Designing a nanobody against DNA polymerase III subunit gamma/tau

A protein surface that mixes small nonpolar side chains, glutamates and exposed backbone poses a chemical problem: a binder must cover the nonpolar parts without depriving the polar groups of partners. The site here, made mostly of strands and loops, belonged to DNA polymerase III subunit gamma/tau from a Flavobacteriales bacterium.

Target sequence: MNQALLLRVWSDYAVARKREGKNSLHATLAAHEPMAAGPSLVSFAIVNDVQEKYLREEKPVLLAHLRRELNDPVLQLEVVKETVVVRPRYTKLDKFTIMAERNPALLKLKSELDLDLS

Starting nanobody: QVQLQESGGGLVQAGGSLRLSCAASGSTFSIYIMGWYRQAPGKEREFVAGISRSGIIKYADSVKGRFTISRDNDTVYLQMNSLKPEDTAVYYCAAGRYPGLKRPERYAYWGQGTQVTVSS

Folding the sequences together gives this model.
């Protein structure tokens, strides 16, 4: 299966749903990149129950579309739920770590000022 | 093919910190997930942390709040704080082409490992 073709077919499907006014379904389909995980297998990650609900309800129509457009009548769609129990990354240390990943000079500044972020 | 090179392991006292790095080279454009596994003597290899290209992050329960995974393109990092003797293990960088952060079979590429030793 060609990854570039998969992305185009998937995107065209998602855009068509937006044109039909199905904005939450479009957002769900656009949240992550579908991956060609085998010759007849597409794998798509989701992160919450809302996305799972939209994909569960849409899956028969989406799968028929993929099978038709990719010319693969046995193609399967795997939905991988990567549920995160979100604990906000907003402690003083987490915020500093995020900023330091974007600006290494903050690590040098922390050591020079002996800042306590724990 | 993808090659993974870990660095940053070593010996540290309990309560200390280490930062592991892993650089991927070769055909890296298709890497979707990167992560860290560890294996202590006599134990099975276990998941530590993983990160997807779209920014989904997962941690093993035993390291949450102490370890932070991050990714810059094809390099993944593991900041390990508040280290404990039970964190002693060989740490392996891993990479895969598909979703499944906690599924070891989704990681097609593995590094040689770097030793982390935490003394009491």
């Amino acid at each position: 299966m060609n990854q570039a073709l998969l992305l185009r077919v998937w995107s065209d499907y998602a855009v068509a749903r937006k044109r039909e006014g199905k904005n939450s379904l479009h957002a769900t389909l656009a949240a992550h990149e579908p991956m060609a995980a085998g010759p007849s297998l597409v794998s798509f990650a989701i992160v919450n129950d809302v996305q799972e609900k939209y994909l569960r309800e849409e899956k028969p129509v989406l799968l028929a579309h993929l099978r038709r457009e990719l010319n693969d009548p046995v193609l399967q769609l795997e939905v991988v739920k990567e549920t995160v129990v979100v604990r906000p990354r907003y402690t003083k240390l987490d915020k500093f770590t995020i900023m330091a990943e974007r600006n290494p000079a903050l690590l040098k500044l922390k050591s020079e000022l002996d800042l306590d972020l724990s | 093919q993808v090659q993974l090179q870990e660095s940053g392991g070593g010996l540290v006292q309990a309560g200390g910190s280490l930062r592991l790095s892993c650089a991927a080279s070769g055909s890296t454009f298709s890497i979707y997930i990167m992560g860290w596994y560890r294996q202590a003597p006599g134990k099975e290899r276990e998941f530590v942390a993983g990160i997807s290209r779209s920014g989904i992050i997962k941690y093993a329960d035993s390291v949450k709040g102490r370890f932070t995974i991050s990714r810059d393109n094809d390099t993944v990092y593991l900041q390990m704080n508040s280290l404990k003797p039970e964190d002693t293990a060989v740490y392996y960088c891993a990479a895969g082409r598909y979703p499944g952060l906690k599924r070891p079979e989704r990681y097609a590429y593995w590094g040689q490992g770097t030793q982390v030793t935490v003394s009491s």

Residues were numbered sequentially along each chain, not by an antibody scheme. All structures were computed, and every reported effect came from a model's assessment of the interface, not from measurement.

At the start, the binder's CDR1 loop touched target M35, CDR2 reached target H32, E33, V47, E82 and T83, and CDR3 lay across the strands and against target E82. Each mutant was compared with the parent sequence, meaning the best design up to that point.

1. The CDR3 change Y98F was expected to weaken the complex. Binder Y98 had rested against target A36 and A37, whereas the mutant could not be placed reliably on the target. Only a hydroxyl was removed, and it had no identified hydrogen bond to the target, so the contacts did not explain the loss. The change was dropped.

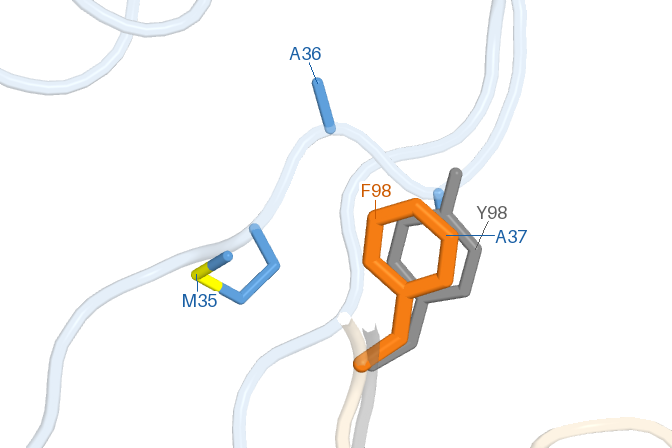
Y98F is shown near target M35, A36 and A37, with the old side chain gray, the new one orange and target residues blue. Dashes in these pictures mark polar contacts in a single prediction; the text goes by what most predictions agree on, which may be fewer bonds.

2. Predicted binding by the F29S, Y98L mutant surpassed that of the parent sequence. Position 29 in CDR1 made no lasting target contact before or after, while binder L98 kept target A37 and gave up A36. A compact aliphatic group may have suited this alanine surface, but neither change was tested alone. Both were carried forward.

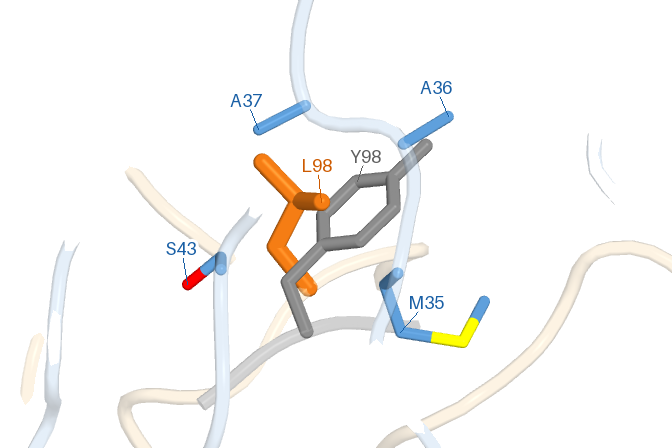
Y98L is shown beside target M35, A36, A37 and S43.

3. For binding, G55M with G100R was predicted to be highly detrimental. G55 in CDR2 had no regular partner, but the backbone of G100 in CDR3 had hydrogen-bonded to target E82. No dependable complex emerged for the mutant. Arginine may not have fitted where the backbone approached so closely, although M55 could also have contributed. Both glycines stayed.

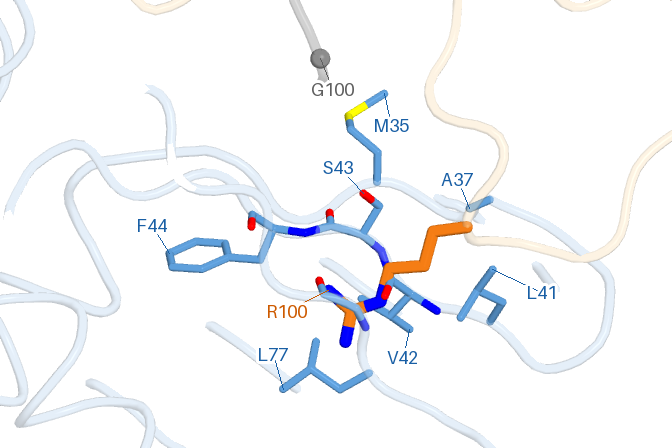
G100R is overlaid on the earlier pose, near target M35, S43, F44 and E78.

4. With R106A, the binder's modelled hold on the target loosened greatly. This CDR3 arginine had formed a salt bridge with target E78, and without it the binding geometry became uncertain. Alanine has neither the charge nor the reach to pair with that glutamate, suggesting that the bridge anchored the loop. R106 was retained.

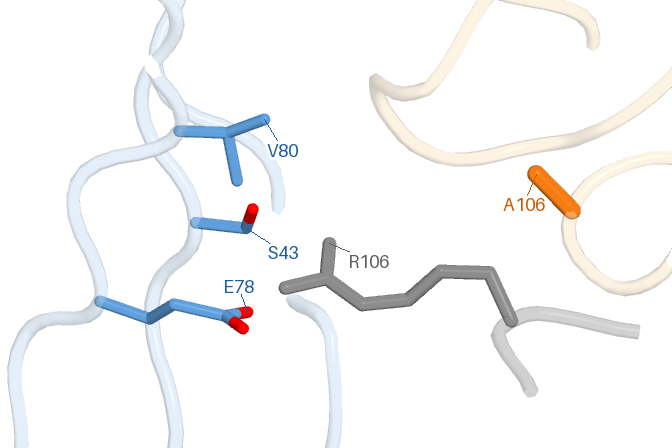
R106A is shown with target S43, E78 and V80.

5. P99R was expected to weaken the complex severely. In CDR3, P99 had nestled among target M35, S43, A45 and V80; the mutant found no convincing placement. Proline is compact and restricts its own backbone, so a long, charged replacement probably spoiled the fit to this largely nonpolar patch. The parent sequence stood.

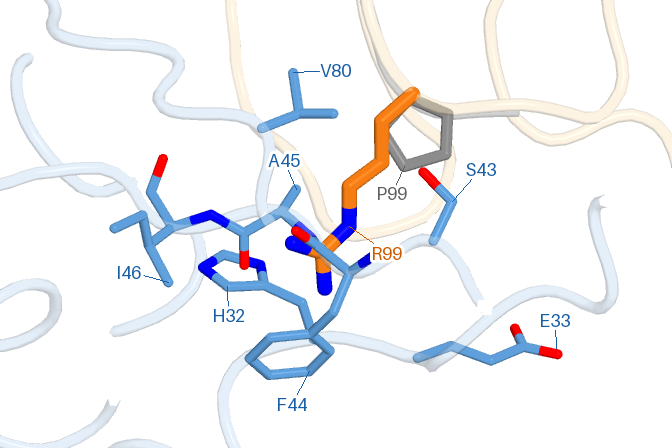
P99R is overlaid on the earlier pose, near target S43, F44, A45 and V80.

6. Computed binding by the R53L, K58L mutant resembled that of the parent sequence. In CDR2, position 53 lost its salt bridge to target E33. Binder K58 had lain against target E82 and hydrogen-bonded to the T83 backbone, whereas L58 simply packed against both residues. Two small effects or two opposing ones could have produced this result. The pair was not adopted.

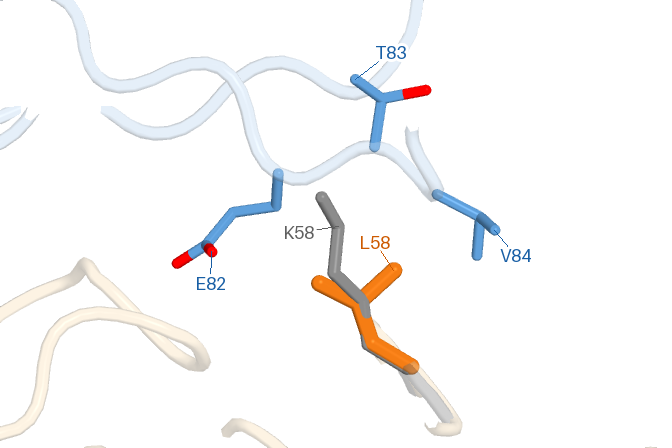
K58L is shown with target E82, T83 and V84, the old binder superimposed on the new pose.

7. I57W with G100K was predicted to be very harmful to binding. I57 in CDR2 had only grazed target V84, while binder G100 had supplied its backbone bond to target E82. The mutant had no trustworthy bound arrangement. Another long side chain at position 100 again suggested crowding, though the bulky tryptophan remained a possible cause. Neither change was kept.

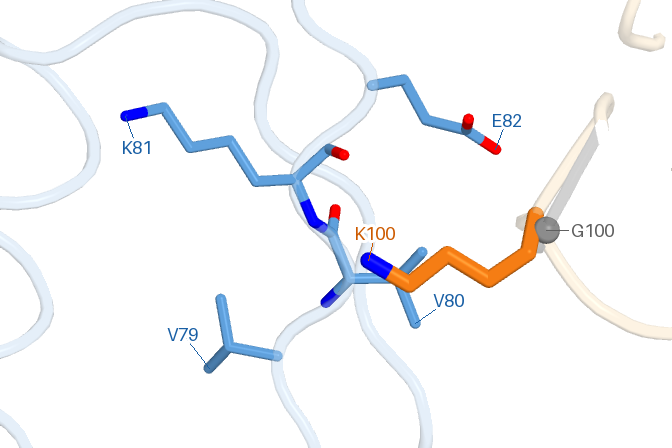
G100K is overlaid on the earlier pose, beside target V79, V80, K81 and E82.

8. With I56F and K58L, the predicted hold loosened. I56 in CDR2 had contacted target H32, V47 and E82, but F56 kept only the first two. Binder L58 now met target V84 instead of E82 and T83, and binder S54 lost its hydrogen bond to target H32. The larger ring may have displaced the loop. This mutant was set aside.

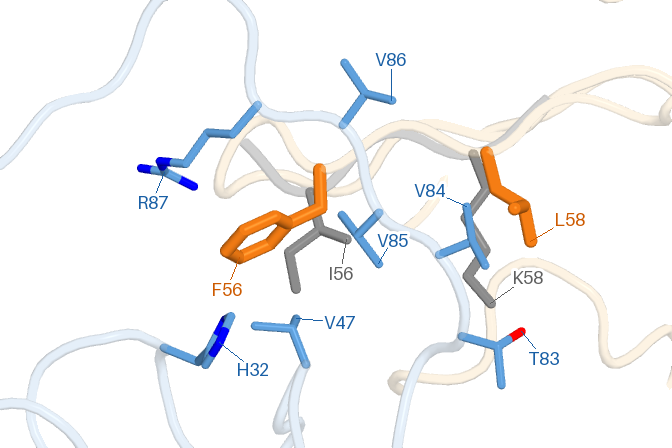
I56F and K58L are shown with target H32, V47 and T83 through R87.

9. I56L was expected to weaken the complex. Leucine reached the same target residues, H32, V47 and E82, yet binder S54 no longer rested against H32. Moving the side chain's branch one carbon outward preserves size and hydrophobicity, so shape seemed to matter here. I56 remained.

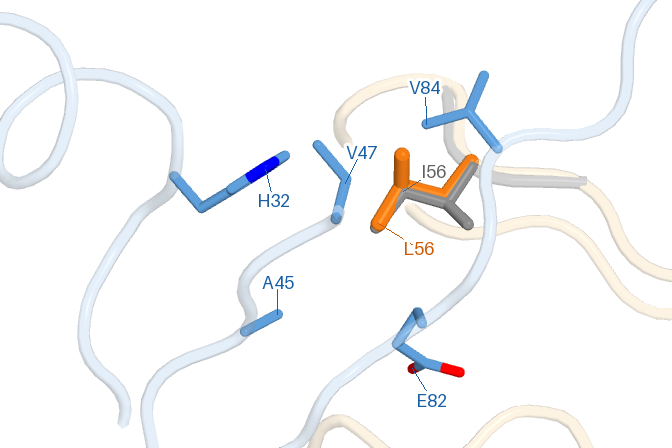
I56L is shown near target H32, V47 and E82, the old binder superimposed on the new pose.

10. Predicted binding by the K58L mutant exceeded that of the parent sequence. Leucine traded the hydrogen bond to the target T83 backbone for packing against T83, while still touching E82. The binder shifted, and its R103 lost a salt bridge to target E78; the new fit apparently outweighed these losses. K58L was carried forward. In hindsight, R53L and I56F had probably offset its benefit in mutants 6 and 8.

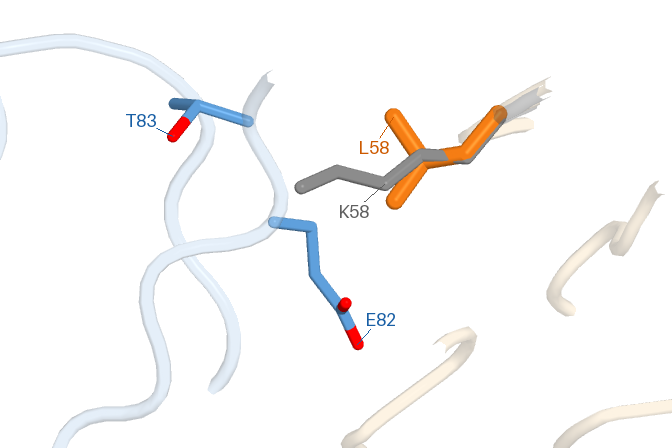
K58L is shown beside target E82 and T83, the old binder superimposed on the new pose.

11. For binding, P99A with G100R was computed to be strongly detrimental. Binder P99 had covered target M35, S43, F44, A45 and V80, next to the bond between binder G100 and target E82. The mutant could not be positioned with confidence. Lost proline packing, added arginine bulk or both could have been responsible. Both changes were discarded.

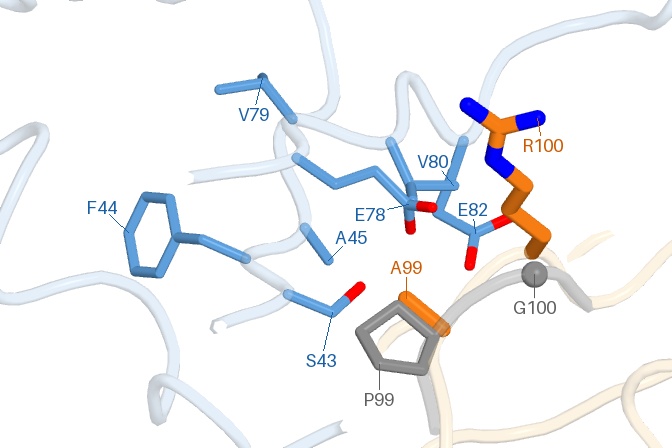
P99A and G100R are overlaid on the earlier pose, near target S43, A45, V80 and E82.

12. With I57M and K102S, the modelled hold tightened. Binder position 57 had no persistent contact in either form. In CDR3, K102 had merely brushed target E82 through V85, whereas S102 hydrogen-bonded to the T83 backbone. The binder shifted, and its L58 gained contact with target V84. A short polar residue plausibly allowed a closer approach, but the two changes were not separated. Both entered the parent sequence.

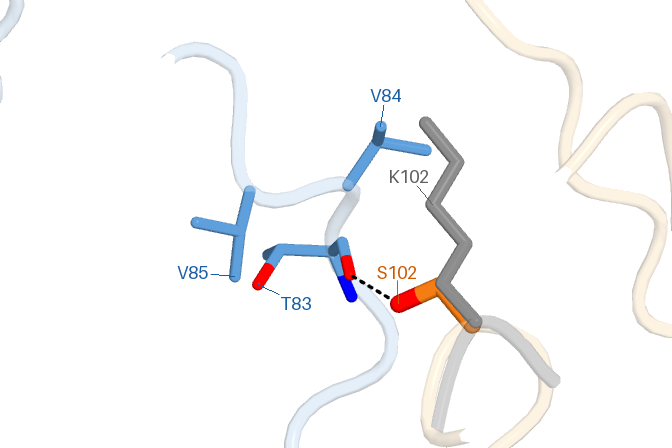
K102S is shown with target T83, V84 and V85.

13. Y32A was expected to weaken the complex markedly. The CDR1 tyrosine had leaned on target M35, which alanine scarcely reached. Aromatic rings pair well with methionine, and removing this one probably left the nonpolar side chain poorly covered. Y32 was kept.

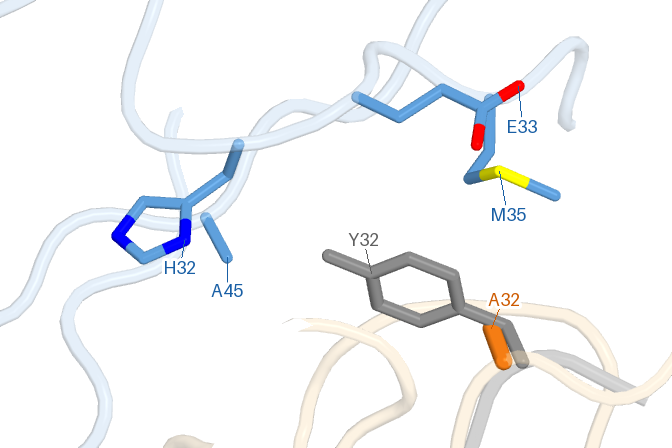
Y32A is shown with target H32, E33, M35 and A45.

14. Predicted binding by the R53Y, L98D mutant trailed far behind that of the parent sequence. Binder R53 had paired with target E33, and binder L98 had touched target A37; no reliable complex remained. Removing a positive charge and placing a carboxylate beside alanine both seemed ill suited to this acidic, partly nonpolar site. Neither change survived.

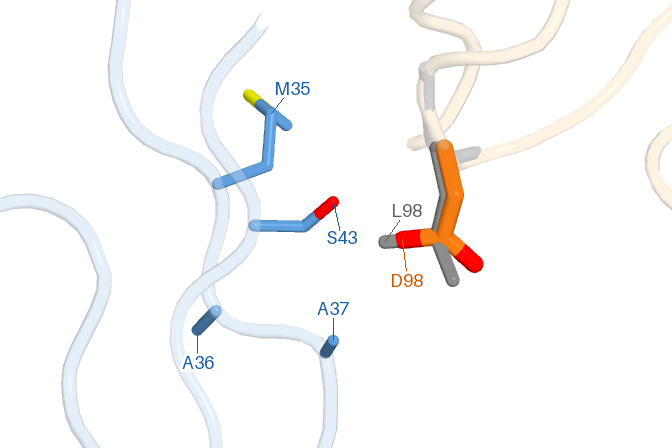
L98D is overlaid on the earlier pose, beside target M35, A36, A37 and S43.

15. For binding, I56V was predicted to be roughly neutral. Valine kept target V47 and E82 but lost H32. Like isoleucine, and unlike leucine or phenylalanine, it branches at the beta carbon, which may explain why it was tolerated. The parent sequence kept I56.

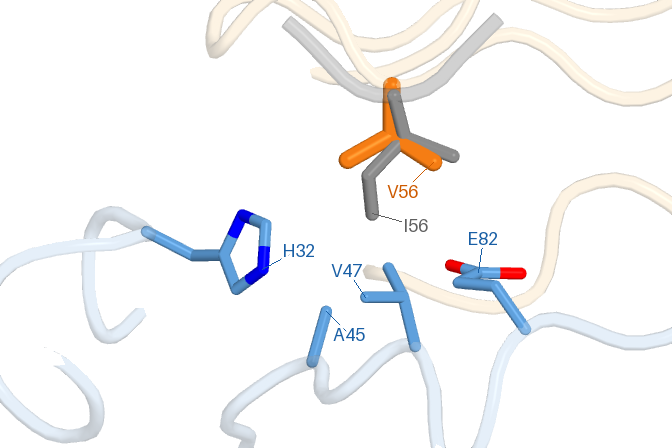
I56V is shown with target H32, A45, V47 and E82.

16. With L58Q and G100A, the computed hold loosened sharply. Binder Q58 touched target T83 but lost E82 and V84. A100 preserved the backbone bond to target E82, yet binder S102 lost its bond to T83, and a new contact between binder K64 and target V85 did not compensate. The polar glutamine, the added methyl group or both may have disturbed the fit. The mutant was rejected.

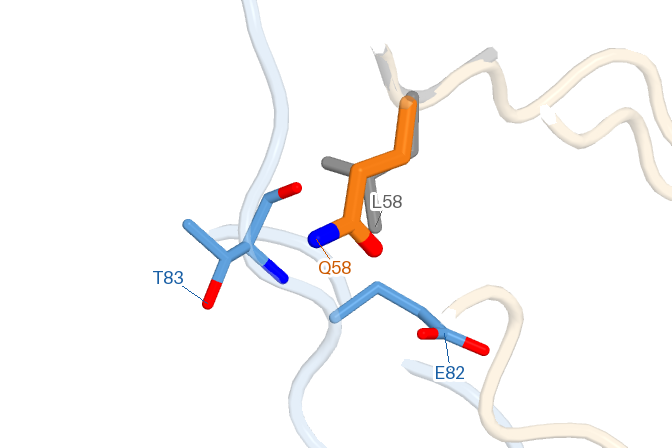
L58Q is shown beside target E82 and T83, the old binder superimposed on the new pose.

The best design overall was mutant 12, which carried F29S, I57M, K58L, Y98L and K102S. It was predicted to bind far better than the start, with a confidently modelled interface.

Final sequence: QVQLQESGGGLVQAGGSLRLSCAASGSTSSIYIMGWYRQAPGKEREFVAGISRSGIMLYADSVKGRFTISRDNDTVYLQMNSLKPEDTAVYYCAAGRLPGLSRPERYAYWGQGTQVTVSS

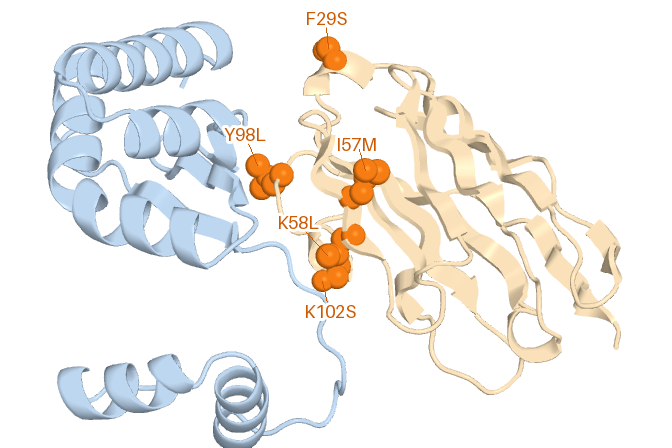
The whole final complex is shown with the target pale blue, the binder pale orange and side chains that differ from the start as orange spheres.

For this target, the predictions favored a CDR3 with compact P99 on the nonpolar strand patch, the backbones of G100 and L101 bonded to target E82, and positively charged R106 opposite target E78. They also favored aromatic Y32 over target M35, a beta-branched residue at binder position 56 against target V47, and leucine at 58 along target E82 to V84. Support for binder R53 opposite target E33, nonpolar L98 on target A37 and small, polar S102 at target T83 was less direct, because it came from paired changes. The changes to avoid were shortening binder Y32 or R106 to alanine, putting arginine at 99 or leucine at 56, and probably placing a ring at 56, an acid at 98 or any side chain at 100.